User: Which surface of the target, acetone carboxylase or possibly one domain of it, does this nanobody cover?

Target: MNFPGLSDTSSPSPSTPQCSAKGCRADAVWVLAWNNPKVHTPERRKTWLACEEHREHLSKFLGMRGFLKDVVRLTDWESSAADR

Starting nanobody: QVQLQESGGGLVQAGGSLRLSCAASGRIGDDDTMGWFRQAPGKEREFVAAIDWSDGYTNYADSVKGRFTISRDNAKNTVYLQMNSLKPEDTAVYYCAADLMDPGGGGSDYWGQGTQVTVSS

Predicted structure:
């Protein structure tokens, strides 16, 4: 009896994207795109990832500093990158 | 918290070069940005150059593009500004800055004391 999947433990797509909140290990479902307008060009986008539980907290942190540019679903973000 | 210490300022003739250094005491993380701002007498502080700590993405003010180069040494917690083809208009106090980003909710801008750069004609 062969068990498939033994060879995929080192796959280049190795980890499920995780929430960026400190100490959180939940799967990310949101991308928070951000930019620091004092030091970045307008088109630069950095990303944090959020689970549903931390979506609002991380969005509020970025928003209070004026850095938040977009909150999109991870699946939509990945599809948009593929379209380019 | 982080403390920033600039060095390398001084007097130089137009067309000359200087290299500024800024050493950070404390941890600089992956989402943090370090950079340089400057302030000439009677003017507002203006952006010069910045570098993102983890990937080395850089941004420059238009007035310094092609003449100034920002770089970092992660092992020394230090950012550098190589200033070439200096002009009298580059005369200013140059400030090192760090923008710390922590997804756990702690983040702030930090500034050095400044170092004078004077470019004579």

Model: It covers an aromatic patch formed by target W34, W48, F61 and F67, the loop carrying V39 and H40, and basic residues including K38, R44, K46 and R65. Numbering is sequential along each chain, with no antibody scheme. Every structure and binding effect here is a model prediction, and experiments might disagree.

User: Each variant edits the parent, the best nanobody so far. What happens with D99N, G104A and S108W in CDR3? D99 pairs with target R65 and hydrogen-bonds to N36, while G104 and S108 only graze the target.

Model: Predicted affinity decreases. N99 keeps the hydrogen bond but loses the salt bridge, and neither A104 nor W108 adds a firm contact. The blame can't be assigned to one edit.

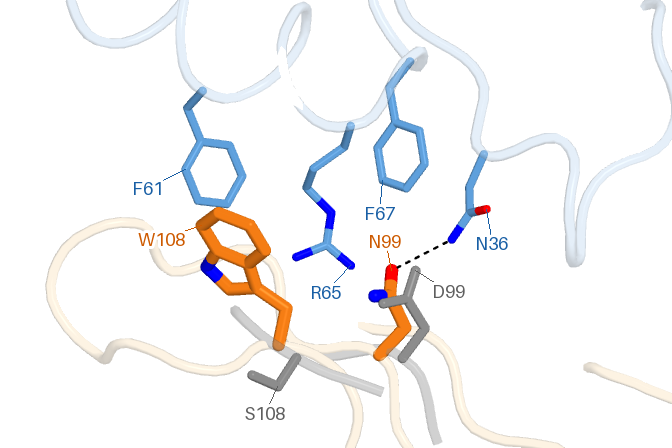
D99N and S108W near target N36 and R65, with old side chains gray, new ones orange and target residues blue. Each close-up shows one of several predicted models, with close polar atoms joined by dashes; the text follows the consensus of the predictions, so the two can differ.

User: And G104N alone? The glycine brushes target K22 and H57.

Model: This variant ranks higher and becomes the parent. N104 hydrogen-bonds to target H57, and binder P103 shifts from target S20 onto H57, L58 and F61. The asparagine may help settle this loop against the helix.

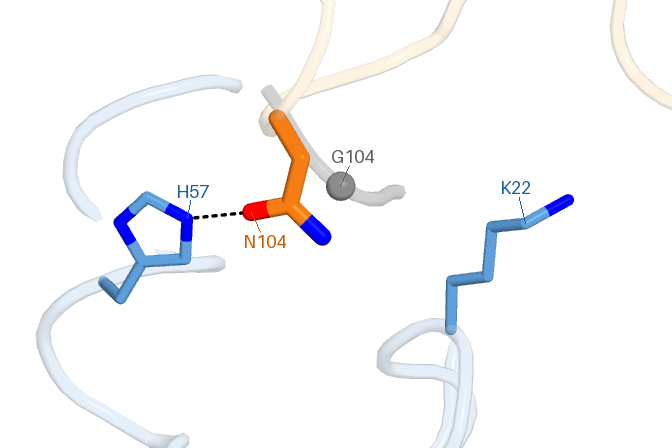
G104N beside target K22 and H57.

User: What about P103S, where the proline rests on target W48, H57, L58 and F61?

Model: It is predicted to bind worse. Serine keeps W48 and makes a backbone hydrogen bond to H57, but loses the other packing, and binder N104 lets go of H57. Proline's rigid, nonpolar ring probably suits this spot better.

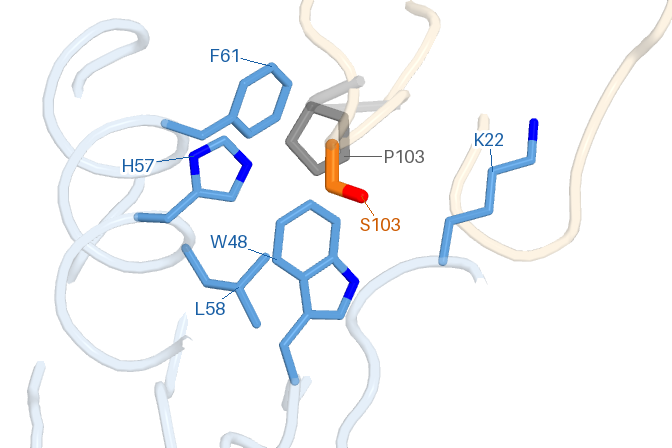
P103S among target W48, H57, L58 and F61.

User: Suppose M101I, N104G and G107A go in together. M101 sits in the target's aromatic patch, N104 bonds to H57, and G107 skims F61 and R65.

Model: Predicted affinity is lower. I101 keeps all four aromatic partners and A107 packs against target R65, but the H57 bond disappears and binder Y57 loosens its hold on target H40 and T41. Those losses may outweigh the added packing.

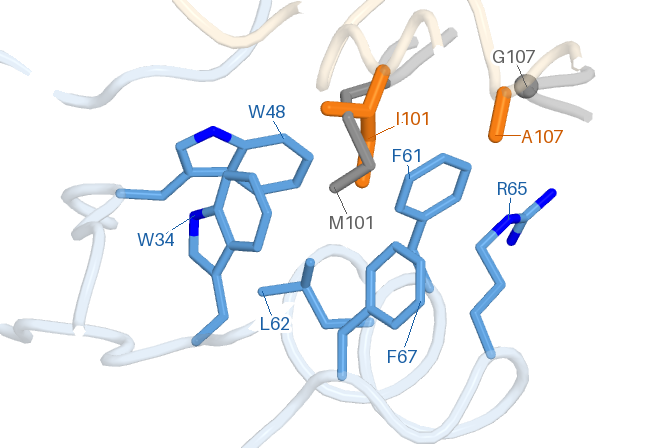
M101I and G107A near target W34, W48, F61, R65 and F67.

User: How do D99F, D102G and G106Y fare? In this parent D99 bonds to target N36, D102 grazes F61, and G106 has no steady partner.

Model: Predicted affinity increases, and all three carry forward. F99 lies against target V39, while G102 and Y106 make no lasting contact and binder P103 leaves the helix. Covering the nonpolar valine is a plausible gain, though no edit is isolated.

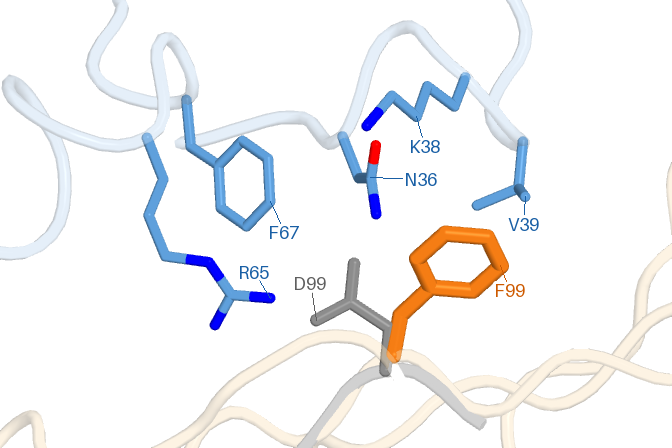
D99F near target N36, K38 and V39.

User: In CDR2, A50 also touches target V39. What does A50F do?

Model: The variant ranks far lower. F50 still contacts the valine, and binder D52 gains a salt bridge to target K46, so the contacts alone don't explain the drop. With several binder side chains already around V39, a ring probably crowds the site.

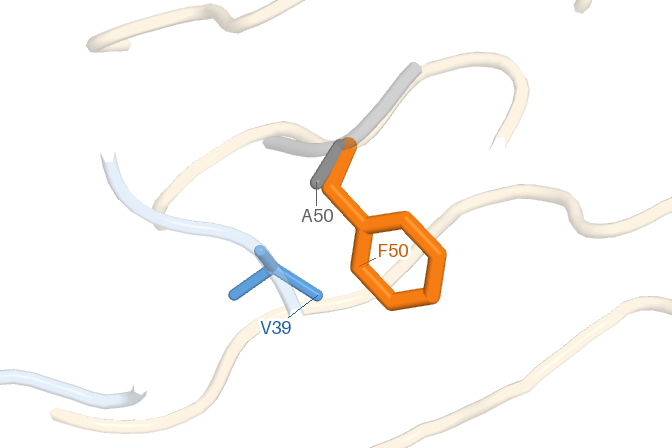
A50F beside target V39.

User: What about N104G by itself, now that N104 leans on target K22?

Model: Predicted affinity is essentially unchanged, and the parent stays. The glycine backbone hydrogen-bonds to target H57, perhaps making up for the lost packing. The asparagine's earlier benefit seems to depend on the surrounding loop.

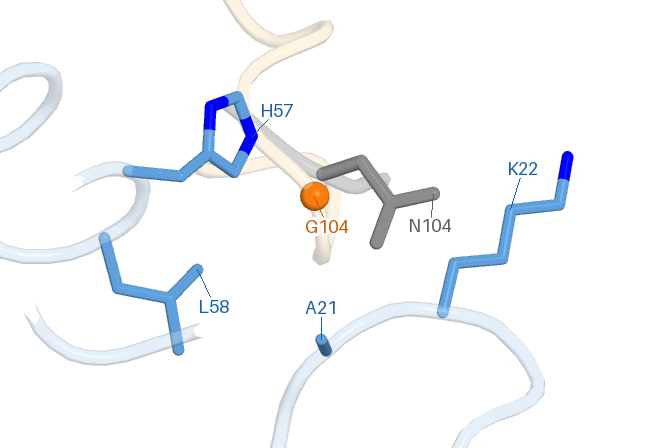
N104G near target K22 and H57.

User: Take Y57T, S108G and D109G. Y57 packs against target H40 and R44 and bonds to T41, S108 brushes R65, and D109 pairs with K38 and R65.

Model: The result is expected to be a weaker binder. T57 retains only R44, and neither glycine holds a contact. Losing the tyrosine's reach, the aspartate's charge or both likely accounts for it.

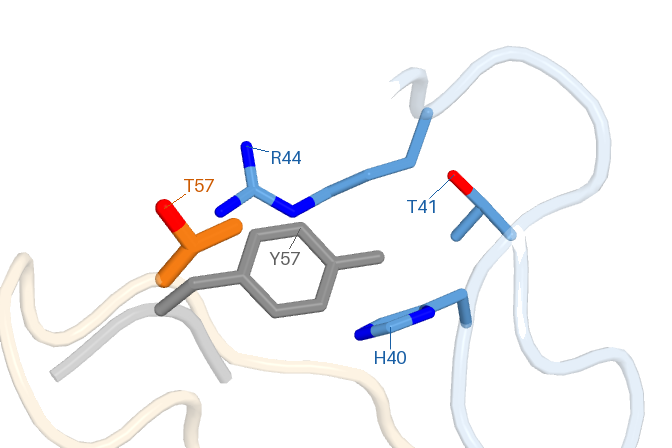
Y57T near target H40, T41 and R44.

User: And D30W, A50Y and L100W? D30 in CDR1 grazes target K46, A50 meets V39, and the L100 backbone bonds to R65.

Model: This one ranks far lower. The model cannot place it confidently, so there are no new contacts to interpret. Bulk at binder position 50 is a suspect, given A50F, but either tryptophan could contribute.

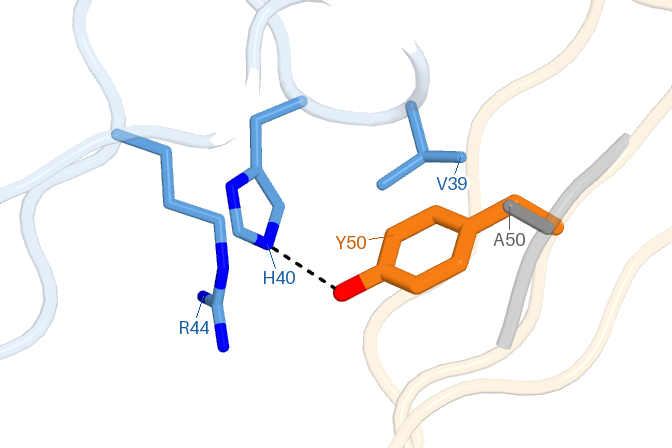
A50Y near target V39, H40 and R44.

User: What comes of D55E, N59S and F99Y? D55 pairs with target R44, N59 bonds to the V39 backbone, and F99 covers V39.

Model: Predicted affinity decreases sharply. The new residues keep those contacts, with E55 adding target K46 and Y99 adding K38. However, binder D109 loses K38, and backbone hydrogen bonds to target T41 and involving binder L100 vanish. The extra hydroxyl may disturb its neighbours, but the cause is unresolved.

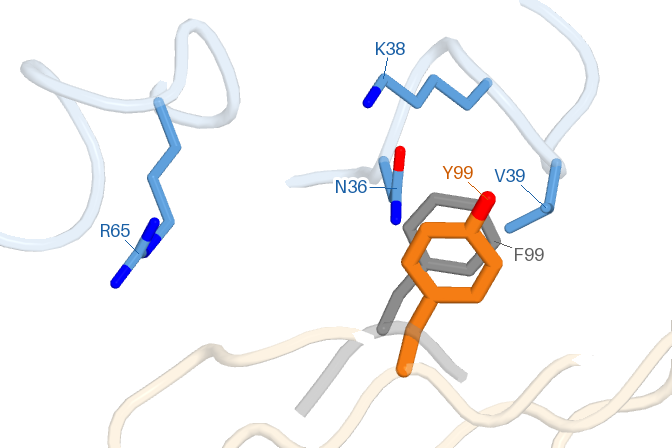
F99Y near target K38, V39 and R65.

User: How about D52W, P103K and Y106H? D52 bonds to target H40 and pairs with R44, P103 now just brushes K22, and Y106 has no steady partner.

Model: It is predicted to bind much worse. W52 spreads across target W34, N35, H40, R44 and K46, while K103 and H106 touch only lightly. The position 52 salt bridge goes, as does binder D31's to K46. Removing an acid and adding a lysine probably suits this basic surface poorly.

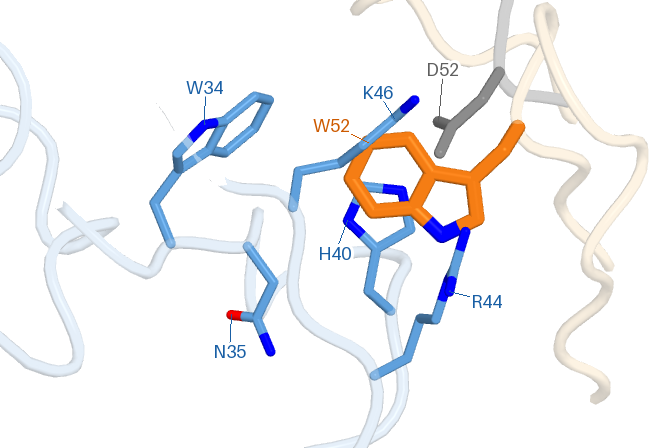
D52W among target W34, H40, R44 and K46.

User: Consider D31S, D55E and D109S. D31 contacts target W34, K46 and W48, D55 pairs with R44, and D109 with K38 and R65.

Model: Predicted affinity is lower. S31 keeps only the hydrogen bond to W48, and S109 loses both partners. E55 reaches both R44 and K46, which apparently doesn't offset removing two acids.

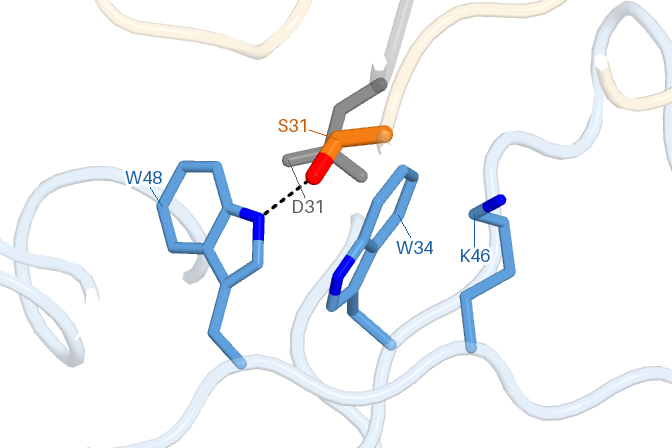
D31S near target W34, K46 and W48.

User: What of F99L, N104G and G107L? F99 rests on target V39, N104 on K22, and G107 skims F61 and R65.

Model: The variant ranks far lower. L99 touches target K38 and V39, and L107 reaches R65 and F67, but R65 loses its bonds to binder L100 and D109. Since N104G alone was neutral, suspicion falls on the leucines, with L107 possibly displacing the arginine.

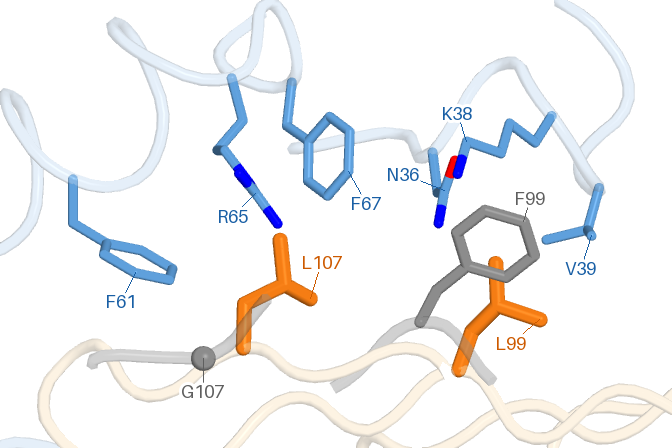
F99L and G107L near target V39, R65 and F67.

User: And G105T, where the glycine only brushes target F61?

Model: It ranks about level with the parent, which stays. T105 finds no steady partner. Binder Y106 gains target F61 while binder D31 loses W34 and W48, so the shifts may cancel.

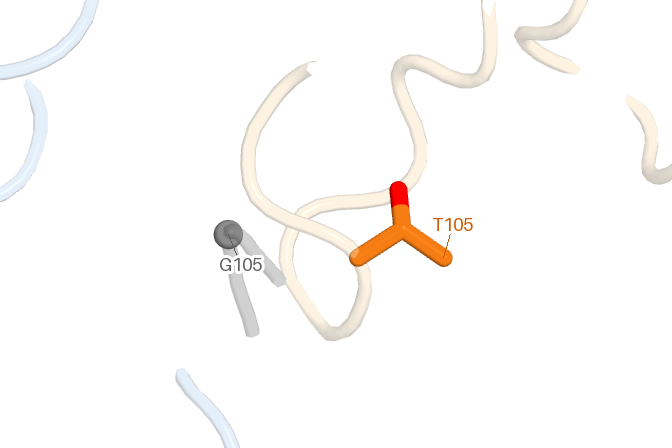
G105T, with the old binder laid onto the new pose and no target residue close enough to draw.

User: What do L100K, M101I and G107A give? The L100 backbone bonds to target R65, M101 touches W34, W48 and F67, and G107 skims F61 and R65.

Model: This is expected to be a stronger binder, and it becomes the parent. I101 adds target F61, A107 packs against F61 and R65, and K100 has no steady contact. Closer nonpolar packing may outweigh binder D109 losing R65. M101I and G107A also appeared in a lower-ranked variant, so their value seems to depend on context, or K100 matters indirectly.

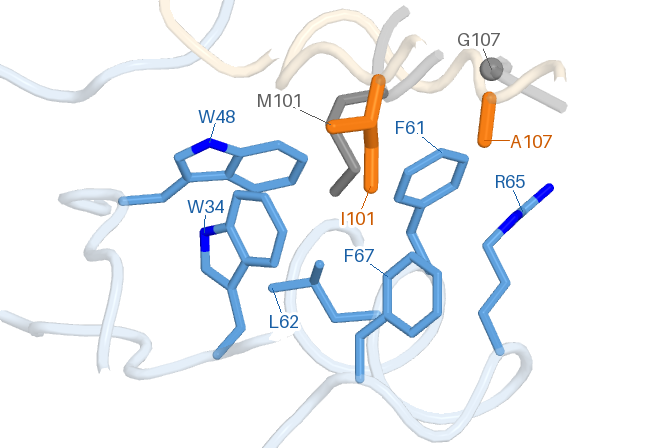
M101I and G107A beside target W34, W48, F61, R65 and F67.

User: What about D109E? The aspartate now pairs only with target K38.

Model: Predicted affinity holds about steady, so the parent is kept. E109 makes the same salt bridge, suggesting that charge matters more than length here.

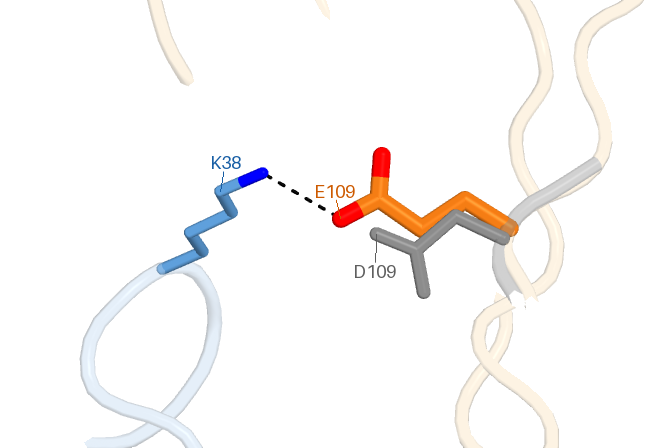
D109E beside target K38.

User: And D31E, I101L and N104T? D31 packs against target W34 and W48 and bonds to K46 and W48, I101 fills the aromatic patch, and N104 leans on K22.

Model: Predicted affinity decreases. L101 and T104 keep the same partners, whereas E31 makes only a salt bridge to K46. Losing the shorter acid's fit against the tryptophans is the likeliest reason, though it isn't isolated.

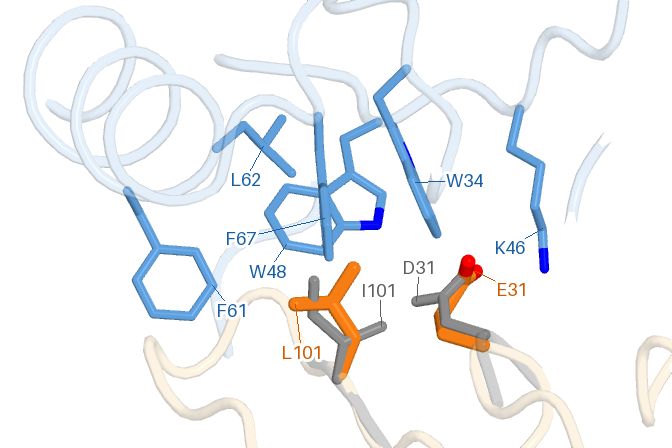
I101L and D31E near target W34, K46, W48, F61 and F67.

User: Which design is best overall?

Model: The one carrying D99F, L100K, M101I, D102G, G104N, G106Y and G107A, all in CDR3. It ranks far higher than the start, with a confidently predicted interface.

Final nanobody: QVQLQESGGGLVQAGGSLRLSCAASGRIGDDDTMGWFRQAPGKEREFVAAIDWSDGYTNYADSVKGRFTISRDNAKNTVYLQMNSLKPEDTAVYYCAAFKIGPNGYASDYWGQGTQVTVSS

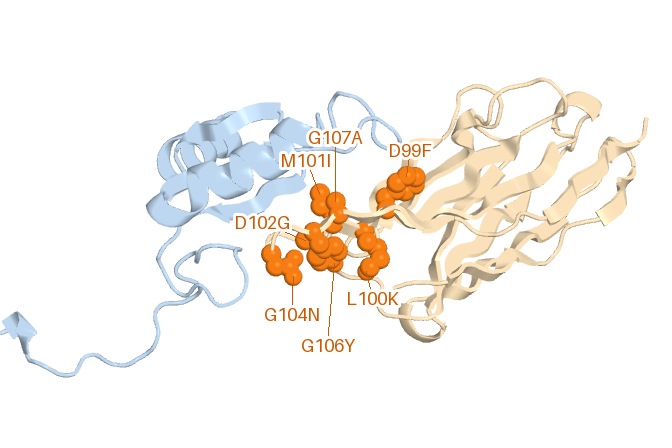
The final complex, with the target pale blue, the binder pale orange and side chains that differ from the start as orange spheres.

User: What does this target want from a binder?

Model: The predictions favor nonpolar packing bordered by acids. Target V39 is enclosed by binder T33, F37, F47, a small A50 and F99. The aromatic patch takes a hydrophobic residue at binder 101, with proline at 103 and alanine at 107 alongside. Binder Y57 holds target H40, T41 and R44. Aspartates at binder 31, 52 and 55 face target K46 and R44, and either acid at 109 serves K38. Binder 104 and 105 tolerate some change.

The predictions most clearly disfavor a ring at 50 and serine at 103. With less certainty, since the edits came in groups, they also disfavor bulk at 52 or 107, replacing F99 or Y57, and stripping the acids that face the target's basic residues.